Fitting a minibinder to a gamma carbonic anhydrase family protein

A tryptophan sits in a loop of this target, a gamma carbonic anhydrase family protein from Gammaproteobacteria, at a site built from loops, strands and helix. The binder is a helical protein of 68 residues.

Target sequence: MSIRSFQQHTPKLGARVFVDPTAVVLGDVEIGEDSSVWPLTVIRCTLGSRILVGMGSIVMDGAVVEDEVIIAAGSLVPPGKRLESGYLYVGSPVKQARPLTDKERSFFAYTAGNYVRLKDGHLAEQG

Starting binder: SAEEIRERFREMIERLRRRLLKRGFDPRLVESIVRRFESFIGRSSPERLEFFAPELEFQIEIFAEELQ

Modelled complex:
């Protein structure tokens, strides 16, 4: 049973997108390539490419999340909030904390690599 | 062992809890997040917990830099 069939409305996913089974994606949304949506999140808007939505975060409807954004764990992105490319956002409600570091940008590639392993069934079948 | 992995993850979640509270997050929101992670730990295989541990450590490091 694929994770996508559980959600009833299959989101439009770019290449190498990871969406954890415990994440809730509401509505007909799109998620850009190399983005990851981690456990216990709620996503109600379209996300750009190379986005990391940290554990337990909520991204409300009407928000605009541009490419290359990290939303830290436990964050709340209010309705209509625009998250500008290249920054880390932290808090409930979020504030723009700082530009992403090279280490943080490399985490998108790490996530993509883990998705490939999970897609091949290596991690999921060991459980 | 599975119990060692679960204990490690709980310790990491407690570190995140302290940092979120220090940053001024609503304690009710923090508790809700912690409860979700605790349930996740109890229901997840050791392999799934190992998969998510780096992301939790990454999030803790982000808050450490933010607090400086």
């Amino acid at each position: 049973m694929s994770i996508r069939s559980f959600q009833q409305h299959t989101p439009k996913l770019g290449a190498r997108v990871f969406v954890d089974p415990t994440a809730v994606v509401l509505g007909d949304v799109e998620i850009g390539e190399d983005s990851s949506v981690w456990p216990l999140t709620v996503i109600r808007c379209t996300l750009g490419s190379r986005i990391l939505v940290g554990m337990g975060s909520i991204v409300m409807d009407g928000a605009v999340v541009e490419d290359e954004v990290i939303i830290a764990a436990g964050s709340l992105v209010p309705p209509g909030k625009r998250l500008e490319s290249g920054y880390l956002y932290v808090g409930s409600p979020v504030k723009q904390a700082r530009p992403l570091t090279d280490k943080e940008r490399s985490f998108f590639a790490y996530t993509a690599g883990n998705y490939v392993r999970l897609k091949d069934g290596h991690l999921a079948e060991q459980g | 062992s599975a119990e060692e992995i679960r204990e490690r993850f709980r310790e990491m979640i407690e570190r995140l809890r302290r940092r979120l509270l220090k940053r001024g997050f609503d304690p009710r929101l923090v508790e809700s997040i912690v409860r979700r992670f605790e349930s996740f730990i109890g229901r997840s295989s050791p392999e799934r917990l190992e998969f998510f541990a780096p992301e939790l450590e990454f999030q803790i490091e982000i808050f450490a830099e933010e607090l400086q």

All structures and binding changes here are predicted by computer, not measured in the lab. Each variant is made from, and compared with, the best design so far, called the parent. Mutations are always in the binder, and the first parent cannot be placed reliably on the target.

Problem: Is predicted binding gained or reduced by mutating glutamate 55 to tryptophan and glutamate 61 to isoleucine, both in helix 3? Neither has known contacts yet.

Solution: Reduced. Two charges give way to hydrophobic groups, but the variant's placement is also uncertain, so no contact explains the loss.

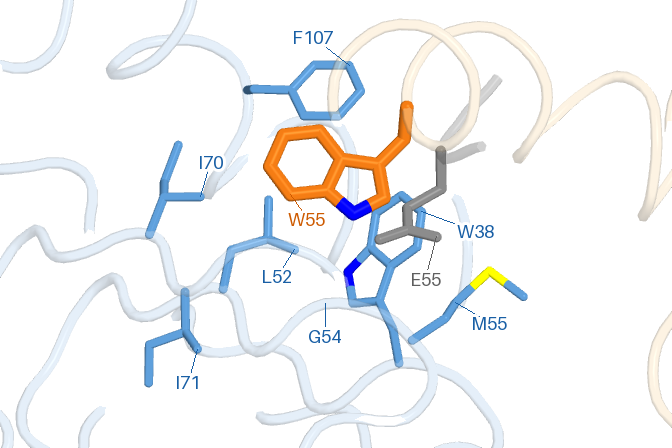
Glutamate 55 to tryptophan, with the old side chain gray, the new one orange, and target residues including Trp38, Leu52 and Met55 blue. Only one of the repeated predictions is pictured each time, with dashes for its possible hydrogen bonds; the description keeps to bonds found in a majority of the models.

Problem: Does mutating phenylalanine 25 to tryptophan, in a loop, with glutamate 55 to proline do anything to predicted binding? Their contacts are likewise unknown.

Solution: Yes, it weakens it. Proline lacks the backbone NH that helices use for hydrogen bonding and may disturb helix 3, though without a reliable complex this is a guess.

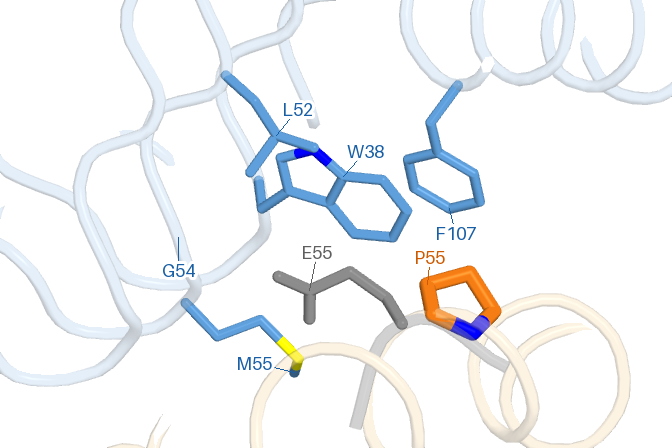
Glutamate 55 to proline, with the target's Trp38, Leu52 and Met55.

Problem: Mutate phenylalanine 37 to leucine in helix 2 and phenylalanine 63 to tyrosine in helix 3, again with no known contacts. Which is predicted to bind more tightly, variant or parent?

Solution: The variant, which becomes the parent. A credible complex appears, with Leu37 against the target's Met55. Tyr63 rests on the target's Ala72 and Val90 and hydrogen-bonds to its Ala73 backbone. That bond may help fix the binder's orientation, although either mutation could contribute.

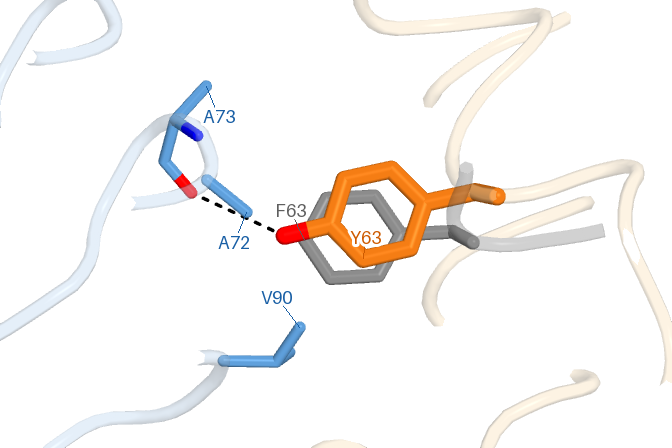
Phenylalanine 63 to tyrosine, with the target's Ala72, Ala73 and Val90.

Problem: In helix 3, Phe52 lies against the target's Trp38 and Pro39, while Gln59 touches its Ala73 and hydrogen-bonds to that backbone. Could phenylalanine 52 to tyrosine with glutamine 59 to leucine weaken the interaction?

Solution: Yes, the predicted loss is large, and the binder's position becomes uncertain. Leucine cannot make the amide's hydrogen bond, and tyrosine brings a hydroxyl to a nonpolar contact. Either might be responsible.

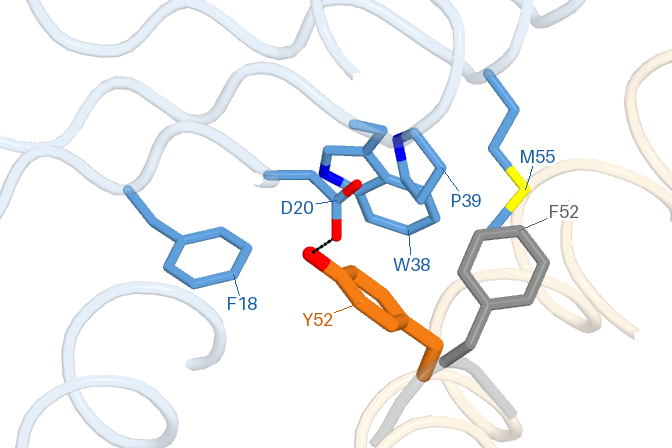
Phenylalanine 52 to tyrosine, with the target's Asp20, Trp38 and Pro39.

Problem: The binder's Glu55 leans on the target's Trp38 and Met55. Does glutamate 55 to valine confer improved recognition?

Solution: No, predicted recognition worsens, and the complex is no longer dependable. Short, branched valine may lack glutamate's reach and suits helices less well. Hydrophobic neighbours do not guarantee that a hydrophobic replacement helps.

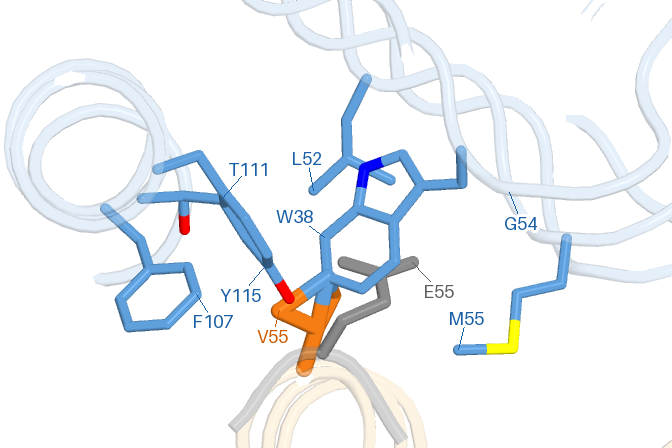
Glutamate 55 to valine, with the target's Trp38, Leu52 and Met55.

Problem: Arg48, in helix 3, forms a salt bridge with the target's Asp20, and Phe52 covers its Trp38 and Pro39. Would you expect arginine 48 to leucine with phenylalanine 52 to arginine to loosen the hold?

Solution: Yes, the modelled hold loosens, with no trustworthy placement left. Moving the positive charge one turn along the helix sacrifices both the original ion pair and an aromatic ring, and either loss could matter.

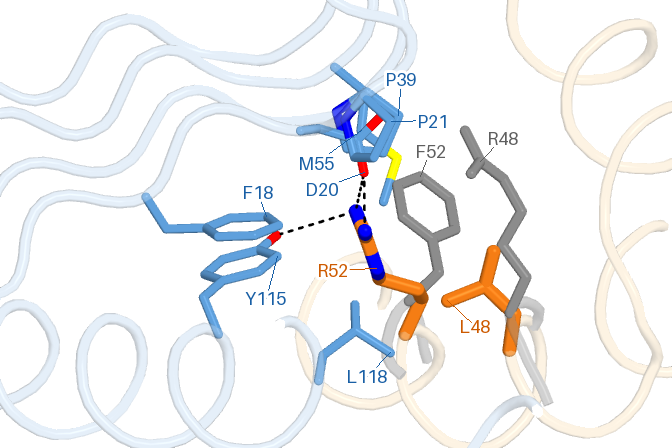
Arginine 48 to leucine and phenylalanine 52 to arginine, with the target's Phe18, Asp20 and Pro39.

Problem: The binder's Leu37 touches the target's Met55. Is predicted binding gained or reduced with leucine 37 to methionine?

Solution: Neither; it is about the same, so leucine stays. Met37 reaches the target's Leu40 as well as Met55, while the binder's Glu55 loses touch with Met55. The position seems to accept either medium-sized hydrophobic side chain.

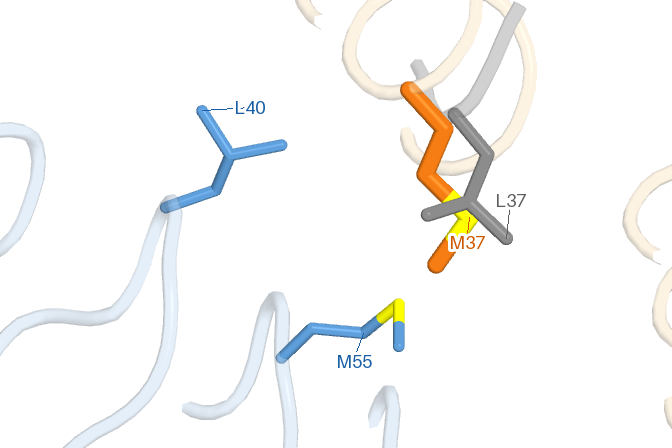
Leucine 37 to methionine, with the target's Leu40 and Met55.

Problem: Phe40, in helix 2, sits against the target's Pro39. Does phenylalanine 40 to isoleucine do anything to predicted binding?

Solution: Yes, it strengthens it greatly, and this variant becomes the parent. Ile40 meets the target's Thr22 and Leu40 instead, and the binder's Pro54 gains contact with the target's Tyr110. Removing the bulky ring probably lets the whole binder settle better.

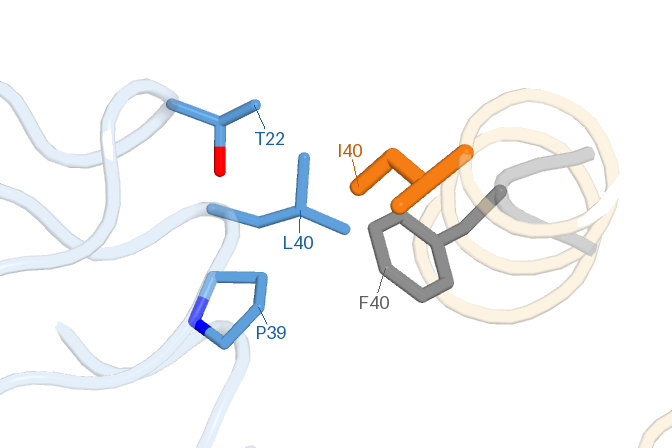
Phenylalanine 40 to isoleucine, with the target's Thr22, Pro39 and Leu40.

Problem: Arg23, in helix 1, grazes the target's Val90, and Leu67, in helix 3, rests on it. After arginine 23 to leucine and leucine 67 to isoleucine, which binds more tightly in the prediction, variant or parent?

Solution: The parent, by far. Neither new residue keeps a lasting contact with the target. Helix 2 changes too, as Ile40 picks up the target's Pro39 and Leu37 loses its Leu40. Uncovering Val90 may shift the binder, but the two mutations cannot be separated.

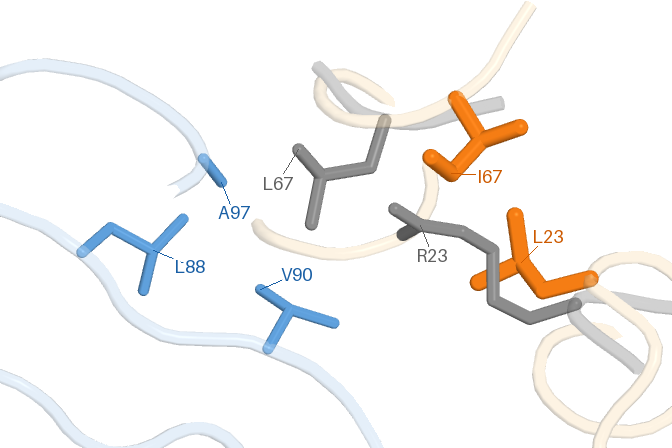
Arginine 23 to leucine and leucine 67 to isoleucine, with the target's Leu88, Val90 and Ala97.

Problem: Glu55 now nestles among the target's Trp38, Leu52 and Met55. Could glutamate 55 to arginine weaken the interaction?

Solution: Yes, it is predicted to weaken it severely. Arg55 keeps the target's Trp38 but otherwise turns toward its Phe107 and Thr111. The binder's Gln59 gains Trp38, while Phe51 and Phe52 both lose it. The long, positive side chain appears to displace those rings from the tryptophan.

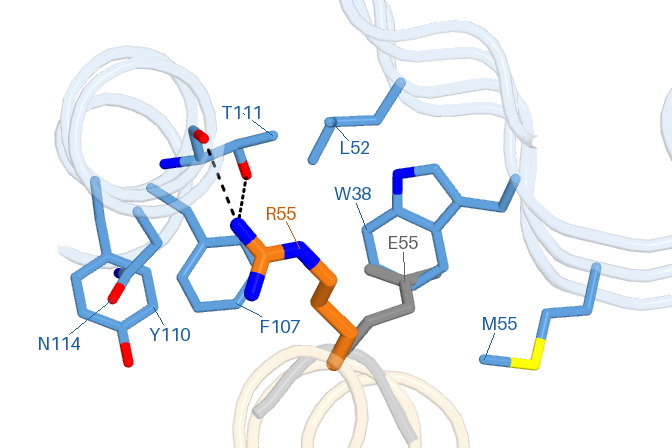
Glutamate 55 to arginine, with the target's Trp38, Phe107 and Thr111.

Problem: In helix 3, Phe51 contacts the target's Phe18, Trp38, Asn114, Tyr115 and Leu118, and Pro54 contacts its Tyr110. Does phenylalanine 51 to glutamine with proline 54 to methionine confer improved recognition?

Solution: No, predicted recognition is much worse. Met54 still touches Tyr110, but Gln51 keeps only Tyr115 and Leu118. A flexible amide is probably a poor substitute for a ring in this aromatic pocket, though losing proline may also count.

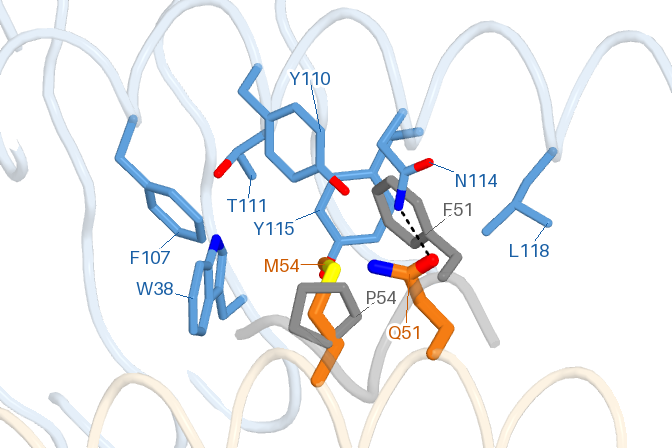
Phenylalanine 51 to glutamine and proline 54 to methionine, with the target's Trp38, Tyr110, Tyr115 and Leu118.

Problem: Gln59 lies over the target's Ala72 and Ala73, Tyr63 over its Ala72 and Val90, and both hydrogen-bond to the Ala73 backbone. Would you expect glutamine 59 to methionine with tyrosine 63 to aspartate to loosen the hold?

Solution: Yes, the computed hold loosens. Met59 adds contact with the target's Leu52 and Gly54, and Asp63 makes a backbone hydrogen bond with its Arg98. These apparently cannot make up for losing the ring and both bonds to Ala73.

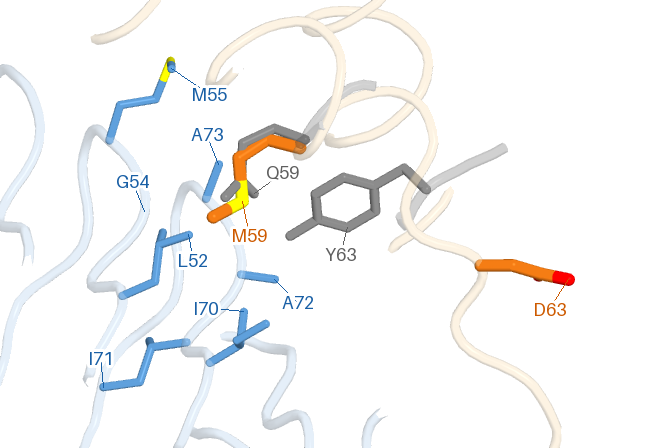
Glutamine 59 to methionine and tyrosine 63 to aspartate, with the target's Leu52, Gly54, Ala72 and Ala73.

Problem: Glu55 touches the target's Trp38, Leu52 and Met55, whereas Glu66, further along helix 3, has no stable partner. Is predicted binding gained or reduced with glutamate 55 to leucine and glutamate 66 to tyrosine?

Solution: Greatly reduced. The binder can no longer be positioned reliably, so contacts offer no explanation. Earlier losses at position 55 make leucine a suspect, but tyrosine is not cleared.

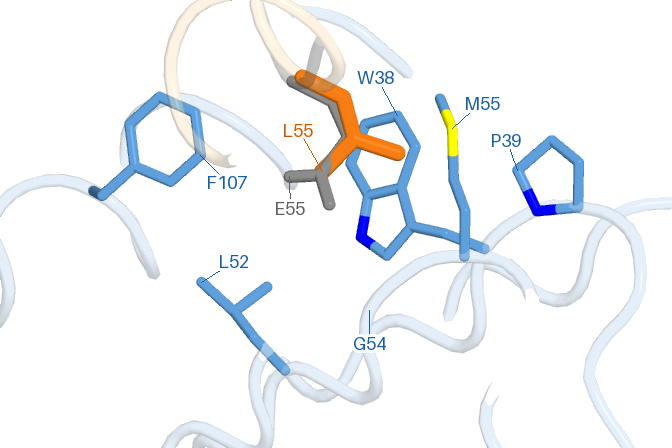
Glutamate 55 to leucine, with the target's Trp38, Leu52 and Met55.

Problem: Glu66 still has no consistent contact in the parent. Does glutamate 66 to leucine do anything to predicted binding?

Solution: Yes, it strengthens it, and the mutation is kept. Leu66 settles against the target's Leu88 and Val90. An idle charge gives way to a helix-friendly side chain that likely shields these nonpolar strand residues from water.

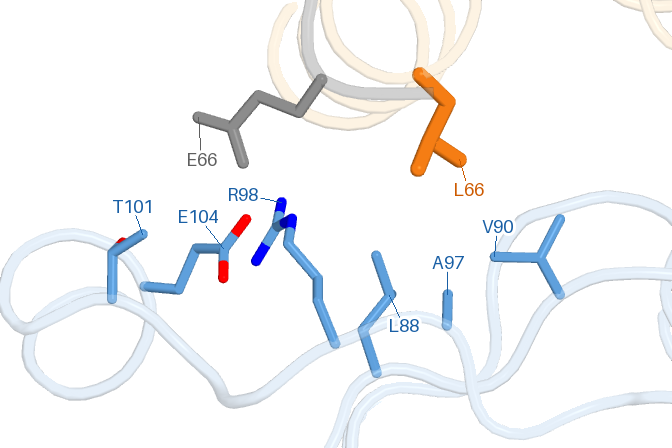
Glutamate 66 to leucine, with the target's Leu88, Val90 and Ala97.

Problem: Tyr63 covers the target's Ala72, Ala73 and Val90 and hydrogen-bonds to the Ala73 backbone. Compare the tyrosine 63 to phenylalanine variant with the parent: which is predicted to bind more tightly?

Solution: The parent, by a wide margin. Phe63 touches the same residues but makes no hydrogen bond. Only the hydroxyl differs, so this is strong evidence that its bond to the backbone matters.

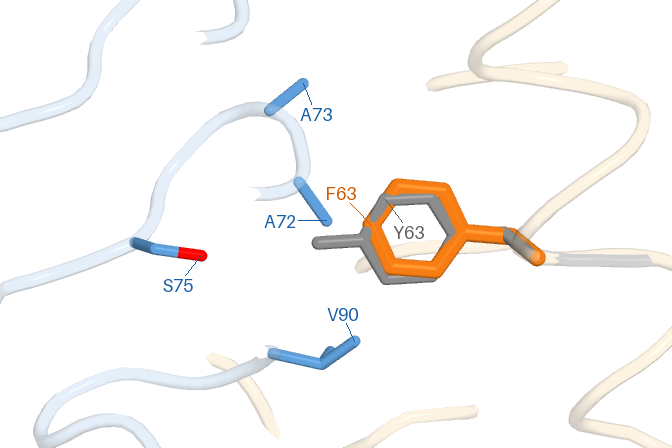
Tyrosine 63 to phenylalanine, with the target's Ala72, Ala73 and Val90.

Problem: Phe51 sits among the target's Phe18, Trp38, Asn114, Tyr115 and Leu118, and Glu55 among its Trp38, Leu52 and Met55. Could phenylalanine 51 to glutamine with glutamate 55 to methionine weaken the interaction?

Solution: Yes, the predicted weakening is large. The new methionine keeps glutamate's contacts and adds the target's Phe107, but Gln51 has only Leu118 and a backbone hydrogen bond with Tyr115. Both Gln51 variants fare much worse, which points to the lost ring without isolating it.

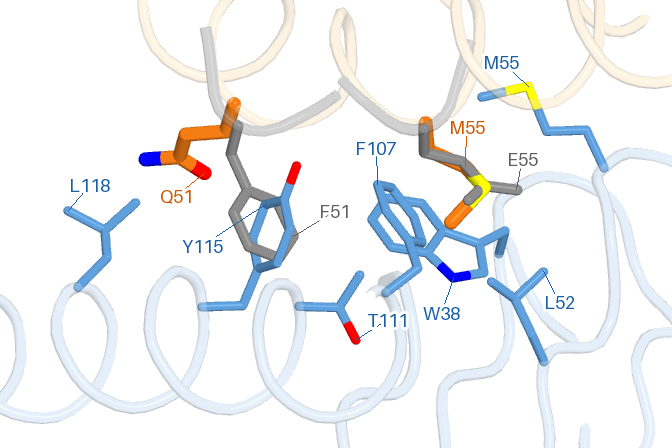
Phenylalanine 51 to glutamine and glutamate 55 to methionine, with the target's Trp38, Phe107, Tyr115 and Leu118.

Problem: Ile5, in helix 1, makes no regular contact with the target, and Ile33, in helix 2, only brushes its Leu40, Gly56 and Gly74. Does isoleucine 5 to lysine with isoleucine 33 to leucine confer improved recognition?

Solution: Yes, predicted recognition improves, and both are kept. Leu33 rests properly on the target's Leu40, while Lys5 remains unengaged. Leucine's different branching may fit better, but both new residues also favor helices, so the credit cannot be assigned.

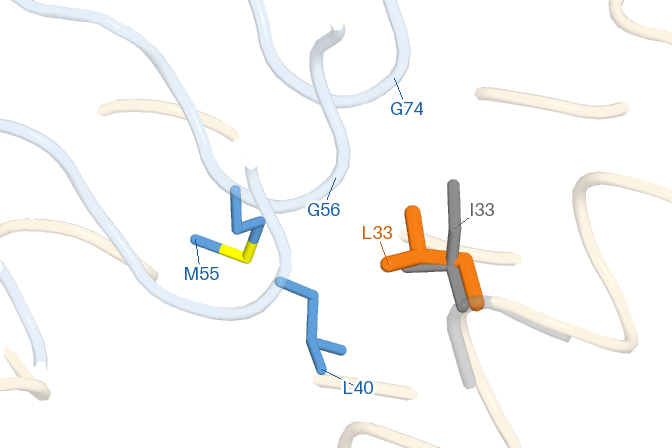
Isoleucine 33 to leucine, with the target's Leu40, Gly56 and Gly74.

This variant is the best overall, carrying Lys5, Leu33, Leu37, Ile40, Tyr63 and Leu66. It is predicted to bind far better than the start, through a confidently modelled interface.

Final binder: SAEEKRERFREMIERLRRRLLKRGFDPRLVESLVRRLESIIGRSSPERLEFFAPELEFQIEIYAELLQ

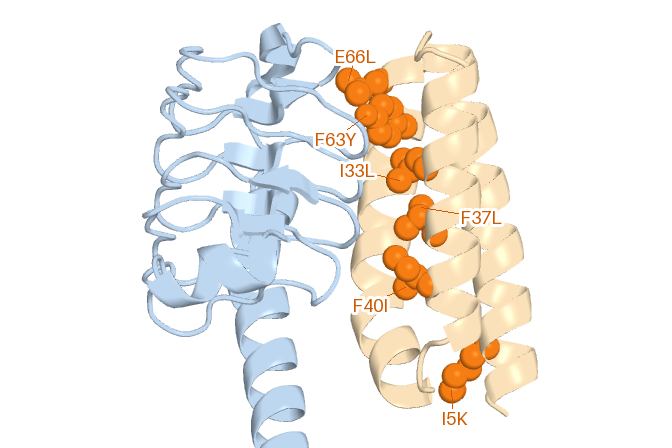
The final complex, with the target pale blue, the binder pale orange, and side chains that differ from the start as orange spheres.

The predictions favor a largely hydrophobic interface with a few precise polar contacts. In helix 3, they favor phenylalanines at 51 and 52 around the target's Trp38, glutamine at 59 and tyrosine at 63 to bond to its Ala73 backbone, and leucine at 66 over its Leu88 and Val90. Arg48 and Glu65 form salt bridges with the target's Asp20 and Arg98, while Phe25, Pro54, Leu56, Phe58 and Ile62 add nonpolar contact, though none of these is tested alone. In helix 2, the target's Leu40, Met55 and Thr22 appear to suit medium-sized hydrophobic side chains: leucine at 33, leucine or methionine at 37, and isoleucine at 40.

The predictions argue against phenylalanine at 40, removing the hydroxyl at 63 and, less directly, giving up the rings at 51 and 52 or changing Arg23 and Leu67 together. They also favor keeping glutamate at 55: every variant replacing it fares worse, although only valine and arginine are tried alone and the contacts do not fully explain the preference.